Editing a nanobody against an Arcanobacterium haemolyticum response regulator receiver protein

The surface that this nanobody covered on the Arcanobacterium haemolyticum response regulator receiver protein was made of helices and adjoining loops, with exposed hydrophobic side chains lying among charged ones. The structures and all effects on binding came from computer prediction, and none was measured.

Target sequence: MDTTKKILVYSDNSDVRESVKRAVGRKVGHTSTPIEWVEGATPDGTILKIREAEEACEPFDLLILDAETPKLGGIGLGKMVRDEINEEIPYIVLIARPQDEWLARVARPEAILNYPTDLPQLTTSVESLIG

Starting nanobody: QVQLQESGGGLVQAGGSLRLSCAKSGRIHSNFIIGWFRQAPGKEREFVAAIEGRPDPTNYADSVKGRFTILRDKGMNTAYLQMNSLEPEDTAVYYCAAAWFDFNQLILEEFWGQGTQVTVSS

In silico complex, binder last:
Amino acid sequence: MDTTKKILVYSDNSDVRESVKRAVGRKVGHTSTPIEWVEGATPDGTILKIREAEEACEPFDLLILDAETPKLGGIGLGKMVRDEINEEIPYIVLIARPQDEWLARVARPEAILNYPTDLPQLTTSVESLIG
Amino acid sequence: QVQLQESGGGLVQAGGSLRLSCAKSGRIHSNFIIGWFRQAPGKEREFVAAIEGRPDPTNYADSVKGRFTILRDKGMNTAYLQMNSLEPEDTAVYYCAAAWFDFNQLILEEFWGQGTQVTVSS
Repeated sequence: MDTTKKILVYSDNSDVRESVKRAVGRKVGHTSTPIEWVEGATPDGTILKIREAEEACEPFDLLILDAETPKLGGIGLGKMVRDEINEEIPYIVLIARPQDEWLARVARPEAILNYPTDLPQLTTSVESLIG
Repeated sequence: QVQLQESGGGLVQAGGSLRLSCAKSGRIHSNFIIGWFRQAPGKEREFVAAIEGRPDPTNYADSVKGRFTILRDKGMNTAYLQMNSLEPEDTAVYYCAAAWFDFNQLILEEFWGQGTQVTVSS
């Protein structure tokens, strides 16, 4: 069993992706389990990476999805993955606007965090979900 | 192009009931979510309730659970908010919102109505 956890961070904004990776780091919380980071910047490219991982029988362990990403956004991407690709992959949705919480709740992510306000909480959420 | 039209607002005495309607016009899509929000004077707009297209699960704000019910009429593309046991604190402009997930074009779109006033007198 491969102990490395594979996490995808989805945002069109490279500052968001870097901030998420920096906040979570290279290991799952307080464990020694390493993280392999994969980045997605567009809906098409990100969906392709997720589908390729499924086909290779190496699904992502966690998705961290920025709701502010254009077109489908993190909420839409998470719902599409759950409904059409793999309902078992946990995901966290980052929202910046309070009015987006309603859509996030309907999509049923494992956690909804405010960006950037809740970045300190992100590591705890990751360890809770895949640690 | 989706357009939303609210109706059913008005003045009601505390303890009374009111039913709001949100009529959706435009294309019919299977991945449609309809929700209700409200905004009291001087406050932020807050979530009230939402209902998904298929399946039809519902979500409610804690402040309205047990008193409000969101319903959907599949044949008319209309959502309803049944508001019972109304309190003066429920006074607000109520907005209908909808979101459409198009997984073929990879788009999430949001639409908002104009709002309808609900006033609950003590």

Numbering ran sequentially along each chain, with no antibody scheme. At the start, binder Ile33, Phe37, Phe47, Ala50 and Ala97 surrounded target Trp102, while CDR3 laid Phe101, Phe103, Leu106 and Leu108 across the region around target Leu72, Lys79 and Met80. All edits were in the binder.

1. Asn59Phe changed a CDR2 residue with no consistent contact, and Leu106Asp replaced a leucine lying against target Pro43, Asp44, Ile47, Leu72 and Met80. The pair was computed to be strongly unfavorable, and the starting sequence remained the working design. No reliable binding mode emerged, plausibly because a carboxylate suited neither the hydrophobic patch nor nearby Asp44.

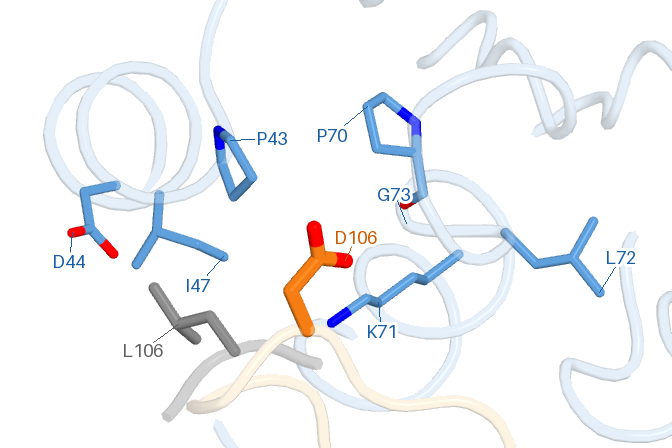
Leu106Asp, with the old side chain gray, the new one orange and target residues, including Pro43, Asp44 and Leu72, blue. Each close-up shows one of several predicted models, with close polar atoms joined by dashes; the text counts only contacts that most of the models share.

2. Phe103Ile removed a ring touching target Leu72, Lys79, Met80 and Glu84, while Leu106Ile reshaped the leucine on the adjoining patch. This design was computed to be highly unfavorable and could not be placed with confidence. Both side chains stayed nonpolar, which suggested that shape mattered as well as hydrophobicity.

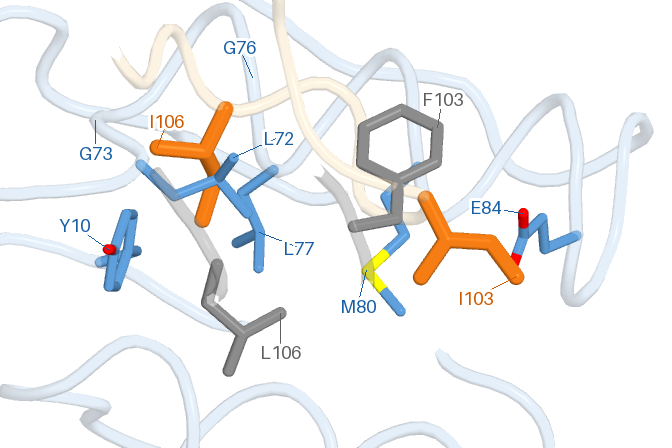
Leu106Ile and Phe103Ile laid onto the earlier pose, near target Leu72, Met80 and Glu84.

3. Phe103Tyr added a hydroxyl to that same ring, and Ile107Leu altered a CDR3 residue that grazed target Lys71 and Leu72. Computed to be favorable, the combination became the working design. Tyr103 gave up Leu72 but hydrogen-bonded to target Asp83, and Leu107 settled against Lys71. Tyrosine probably suited this boundary between nonpolar and acidic surface, although either edit could have supplied the gain.

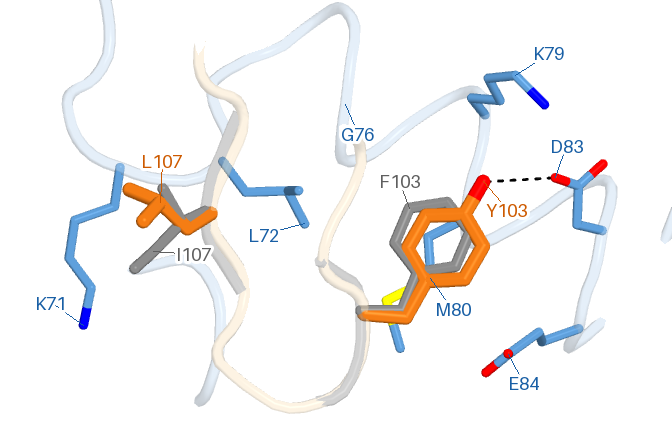
Phe103Tyr and Ile107Leu with target Lys71, Met80 and Asp83.

4. Pro57Tyr, where CDR2 brushed target Arg108, accompanied Leu106Asp on the patch around target Ile47 and Met80. Together they were computed to be strongly unfavorable. Tyr57 rested against Arg108, but Asp106 lost Ile47 and Met80 and sat close to target Asp44. Poorer packing and charge repulsion were the likely costs.

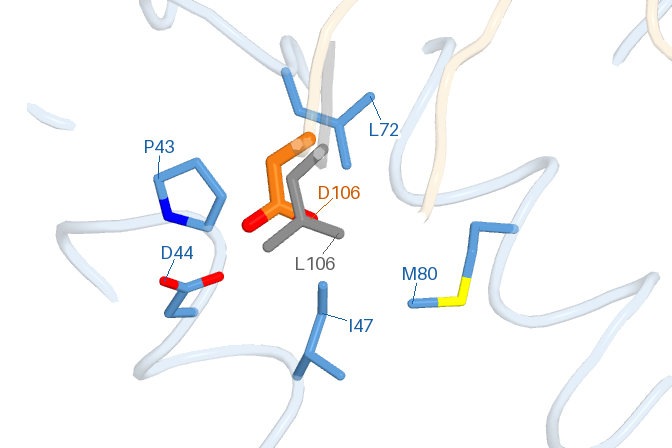
Leu106Asp among target Asp44, Ile47 and Met80.

5. Ala97Thr enlarged a CDR3 residue touching target Trp102, and Leu106Pro replaced the leucine whose backbone hydrogen-bonded to target Leu72. The result was computed to be very unfavorable, with no dependable model of the complex. Proline may have distorted the loop while removing leucine's reach.

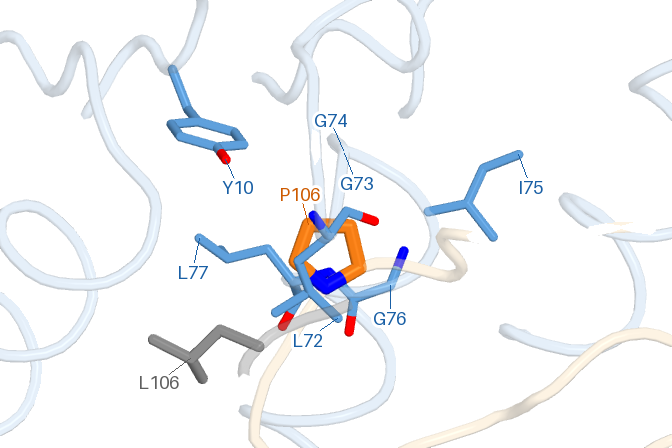
Leu106Pro overlaid on the earlier pose, near target Leu72, Gly73 and Ile75.

6. Ala97Val put a nonpolar branch beside target Trp102, paired with Leu106Pro at the target Leu72 contact. This too was computed to be very unfavorable, and the binder's placement was uncertain. The shared proline was a natural suspect, though crowding at position 97 could also have explained both results.

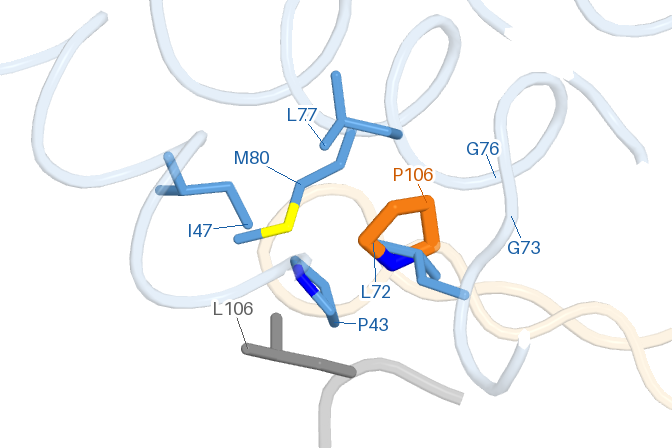
Leu106Pro on the earlier pose, with target Pro43, Ile47 and Met80.

7. Ala97Phe introduced a ring next to target Trp102. Leu108His changed a residue that touched target Leu72 and Ile75 and shared a backbone hydrogen bond with Lys71. The edits were computed to be sharply unfavorable, leaving no trustworthy pose. Either ring may have been too bulky for its site.

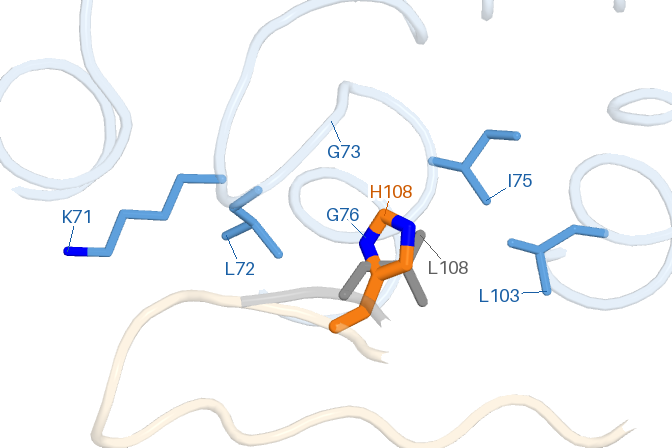
Leu108His beside target Lys71, Leu72 and Ile75.

8. Ile33Trp enlarged a CDR1 contact with target Val106, while Tyr103Asn shortened the residue bonded to target Asp83. Their joint effect was computed to be strongly unfavorable. Without a reliable complex, crowding by tryptophan and loss of the tyrosine's packing both remained possible causes.

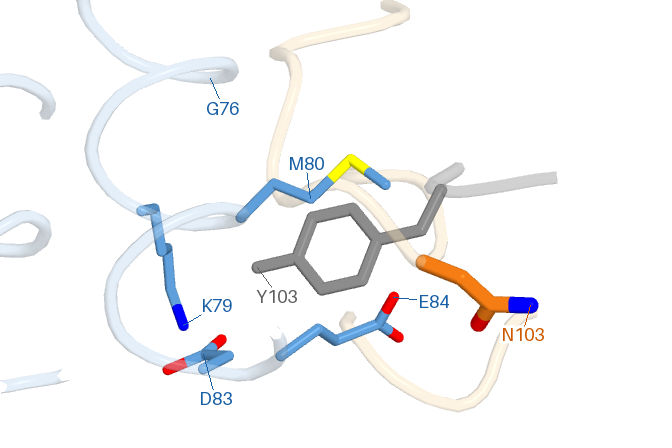
Tyr103Asn superimposed on the earlier pose, near target Met80, Asp83 and Glu84.

9. Tyr103Leu took the ring away from target Met80 and Asp83, and Leu108Tyr added one by target Leu72 and Ile75. The swap was computed to be highly unfavorable and gave no convincing placement. The two sites apparently needed different shapes.

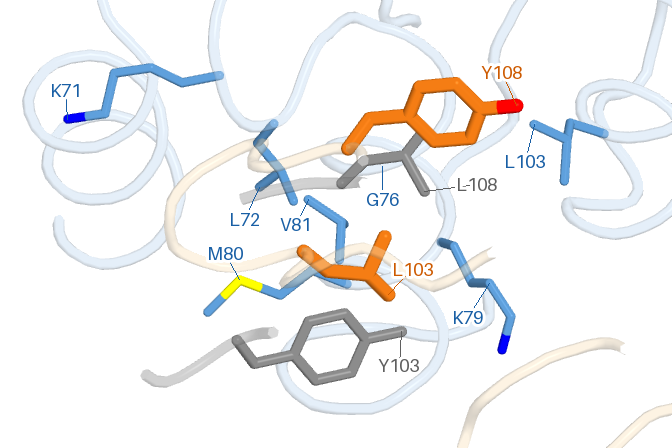
Tyr103Leu and Leu108Tyr laid onto the earlier pose, with target Lys71, Leu72 and Met80.

10. Pro57Tyr, at the glancing contact with target Arg108, was paired with Glu110Leu, which replaced a CDR3 acid touching target Leu103 and lying near Asp100. This combination was computed to be favorable, and both edits entered the working design. Tyr57 lay against Arg108, Leu110 met target Trp102, and binder Glu52 gained a salt bridge to target Lys79, though binder Ala97 and Ala99 lost contacts. New packing and relief of repulsion probably helped. The result also pointed to Leu106Asp as the liability in design 4.

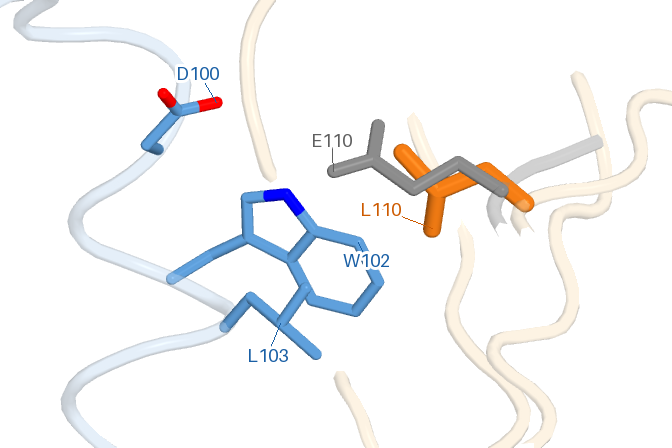
Glu110Leu with target Asp100, Trp102 and Leu103.

11. Phe101Leu trimmed a ring covering target Ile75, Gly76, Lys79 and Leu103, while Leu108Phe enlarged a contact with target Leu72, Ile75 and Leu103. The exchange was computed to be strongly unfavorable. Leu101 kept only Gly76 and Lys79, Phe108 additionally reached Gly76, and hydrogen bonds elsewhere disappeared. A ring at 108 seemingly could not stand in for one at 101.

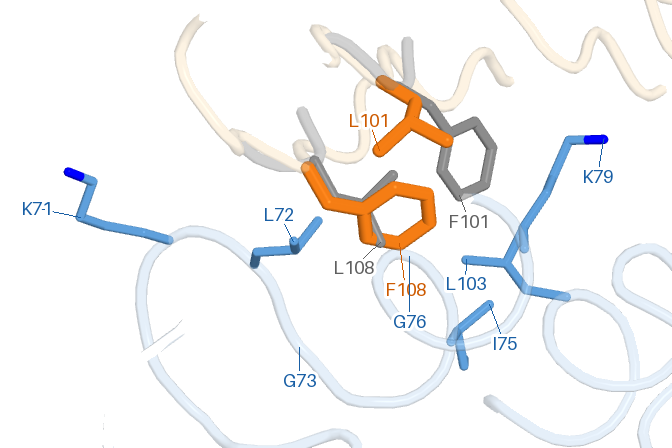
Leu108Phe and Phe101Leu around target Ile75, Gly76 and Leu103.

12. Ile28Thr changed a CDR1 residue with no lasting contact. Glu52Asp shortened a CDR2 acid that formed salt bridges with target Lys79 and Arg108 but lay near Asp83. The pair was computed to be favorable and was carried forward. Thr28 stayed off the target, while Asp52 kept the Lys79 bridge, lost Arg108 and no longer approached Asp83. Reduced repulsion may have contributed, along with new packing elsewhere against target Leu103 and Val106.

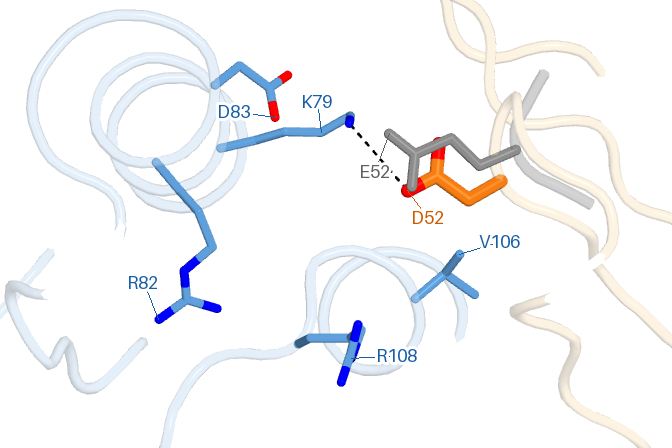
Glu52Asp among target Lys79, Asp83 and Arg108.

13. Asn31Ser and Ile34Phe altered CDR1 residues that made no steady contact in the working design. They were computed to be unfavorable. Neither replacement engaged the target, and packing was actually gained elsewhere, so the contacts did not explain the result.

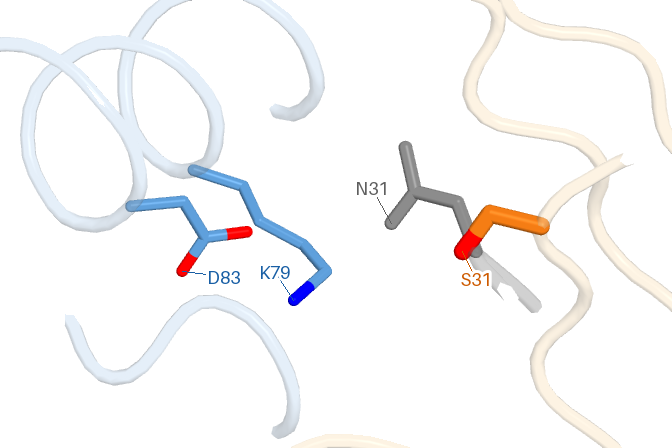
Asn31Ser with target Lys79 and Asp83.

14. Gly35Tyr added a side chain where CDR1 skimmed target Trp102, and Tyr57His changed the ring resting on target Val106 and Arg108. Computed to be very unfavorable, this design had no well-defined binding mode. Tyr35 might have obstructed Trp102, or His57 might have packed less well.

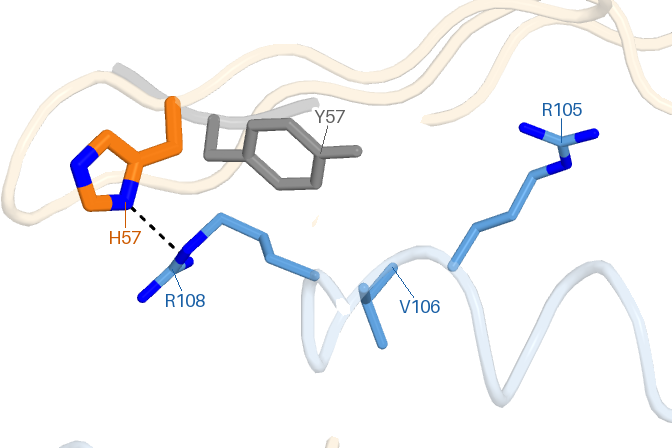
Tyr57His near target Arg105, Val106 and Arg108.

15. Tyr103Asn removed the ring from target Met80, Asp83 and Glu84, and Leu107Phe enlarged the contact with target Lys71. The outcome was computed to be strongly unfavorable, with the pose unresolved. As in design 8, asparagine was perhaps too short, although Phe107 could have shared the blame.

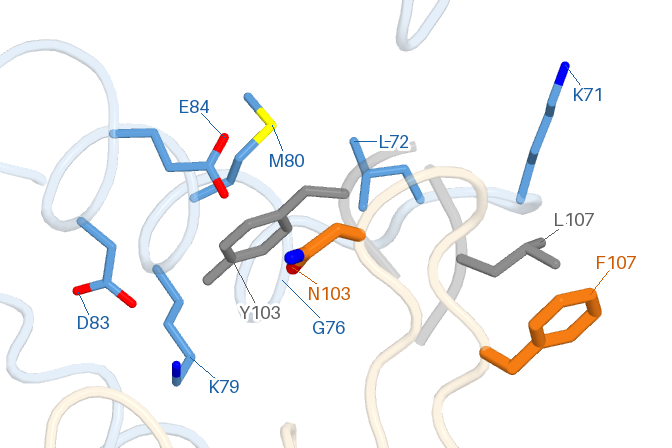
Tyr103Asn and Leu107Phe with target Lys71, Met80 and Asp83.

16. Tyr103Ser cut back the residue bonded to target Asp83, while Leu106Tyr enlarged the one against target Pro43, Asp44, Leu72 and Met80. These edits were computed to be highly unfavorable. The binder shifted: Ser103 had no stable contact, Tyr106 lay against target Pro43, Lys71 and Gly73, and binder Leu108 lost its backbone bond to Lys71. CDR3 probably no longer fitted its original seat.

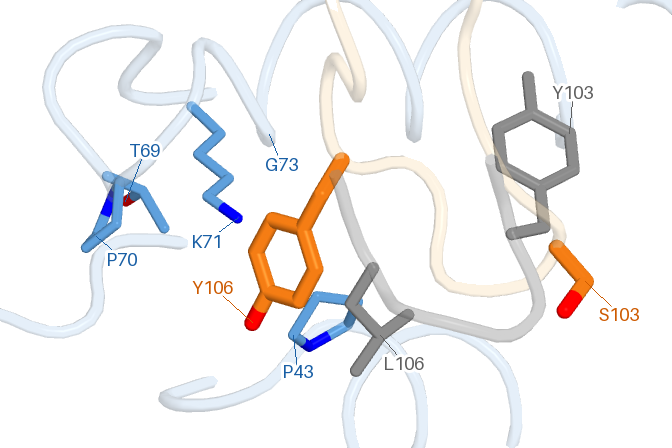
Leu106Tyr and Tyr103Ser, with the old binder laid onto the new pose and target Pro43, Lys71 and Gly73 drawn.

17. Gly53Phe changed a CDR2 residue with no regular contact, and Leu108Ala shortened a side chain touching target Leu72 and Leu103. The pair was computed to be favorable and joined the working design. Phe53 found no steady partner, and Ala108 retained only the backbone bond to target Lys71. Binder Tyr103 regained packing on target Lys79, while Leu106 lost its backbone bond to Leu72. The leucine side chain at 108 seemed dispensable, but these contacts did not clearly explain the gain.

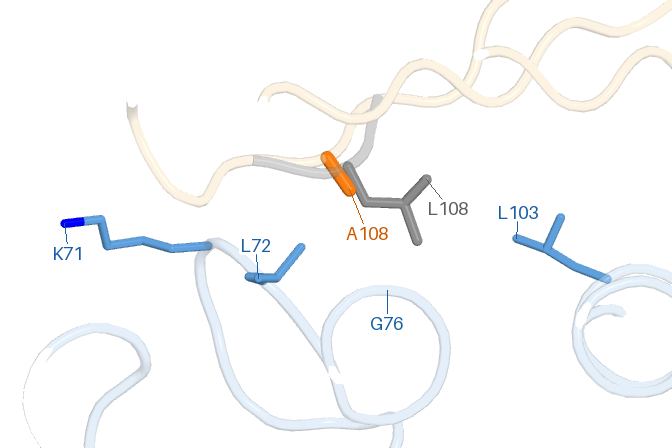
Leu108Ala beside target Lys71, Leu72 and Leu103.

Design 17 was the best overall and was computed to be far more favorable than the start, with a confidently predicted interface. It carried Ile28Thr, Glu52Asp, Gly53Phe, Pro57Tyr, Phe103Tyr, Ile107Leu, Leu108Ala and Glu110Leu.

Final nanobody: QVQLQESGGGLVQAGGSLRLSCAKSGRTHSNFIIGWFRQAPGKEREFVAAIDFRPDYTNYADSVKGRFTILRDKGMNTAYLQMNSLEPEDTAVYYCAAAWFDYNQLLAELFWGQGTQVTVSS

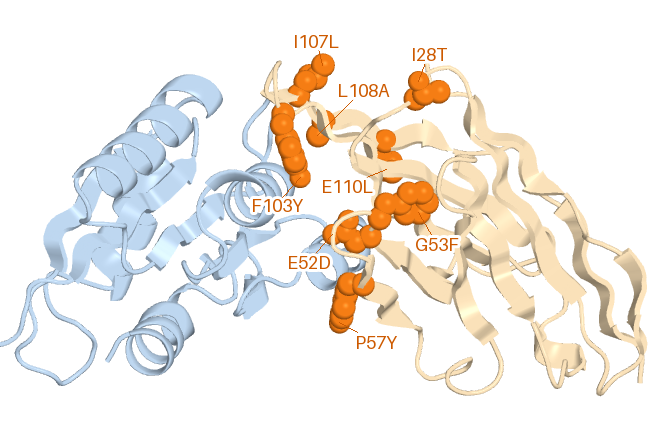
The final complex, with the target pale blue, the binder pale orange and side chains that differ from the start as orange spheres.

Because edits came in pairs, preferences at single positions remained inferences. The predictions favored a hydrophobic enclosure for target Trp102, built from binder Ile33, Phe37, Phe47, Ala50 and Leu110. Along CDR3 they favored Phe101 over target Gly76 and Leu103, Tyr103 across target Met80 and Asp83, and Leu106 on the patch around target Ile47 and Leu72. At target Lys71 they favored Leu107 and a small residue at 108 that kept the backbone hydrogen bond. In CDR2, they favored a short acid at 52 facing target Lys79 and tyrosine at 57 against target Val106 and Arg108, with the unedited Arg54 forming a salt bridge to target Glu84. They disfavored designs that replaced binder Leu106, removed the rings at 101 or 103, added bulk at 35, 97 or 108, or placed acids close to target Asp44, Asp83 or Asp100.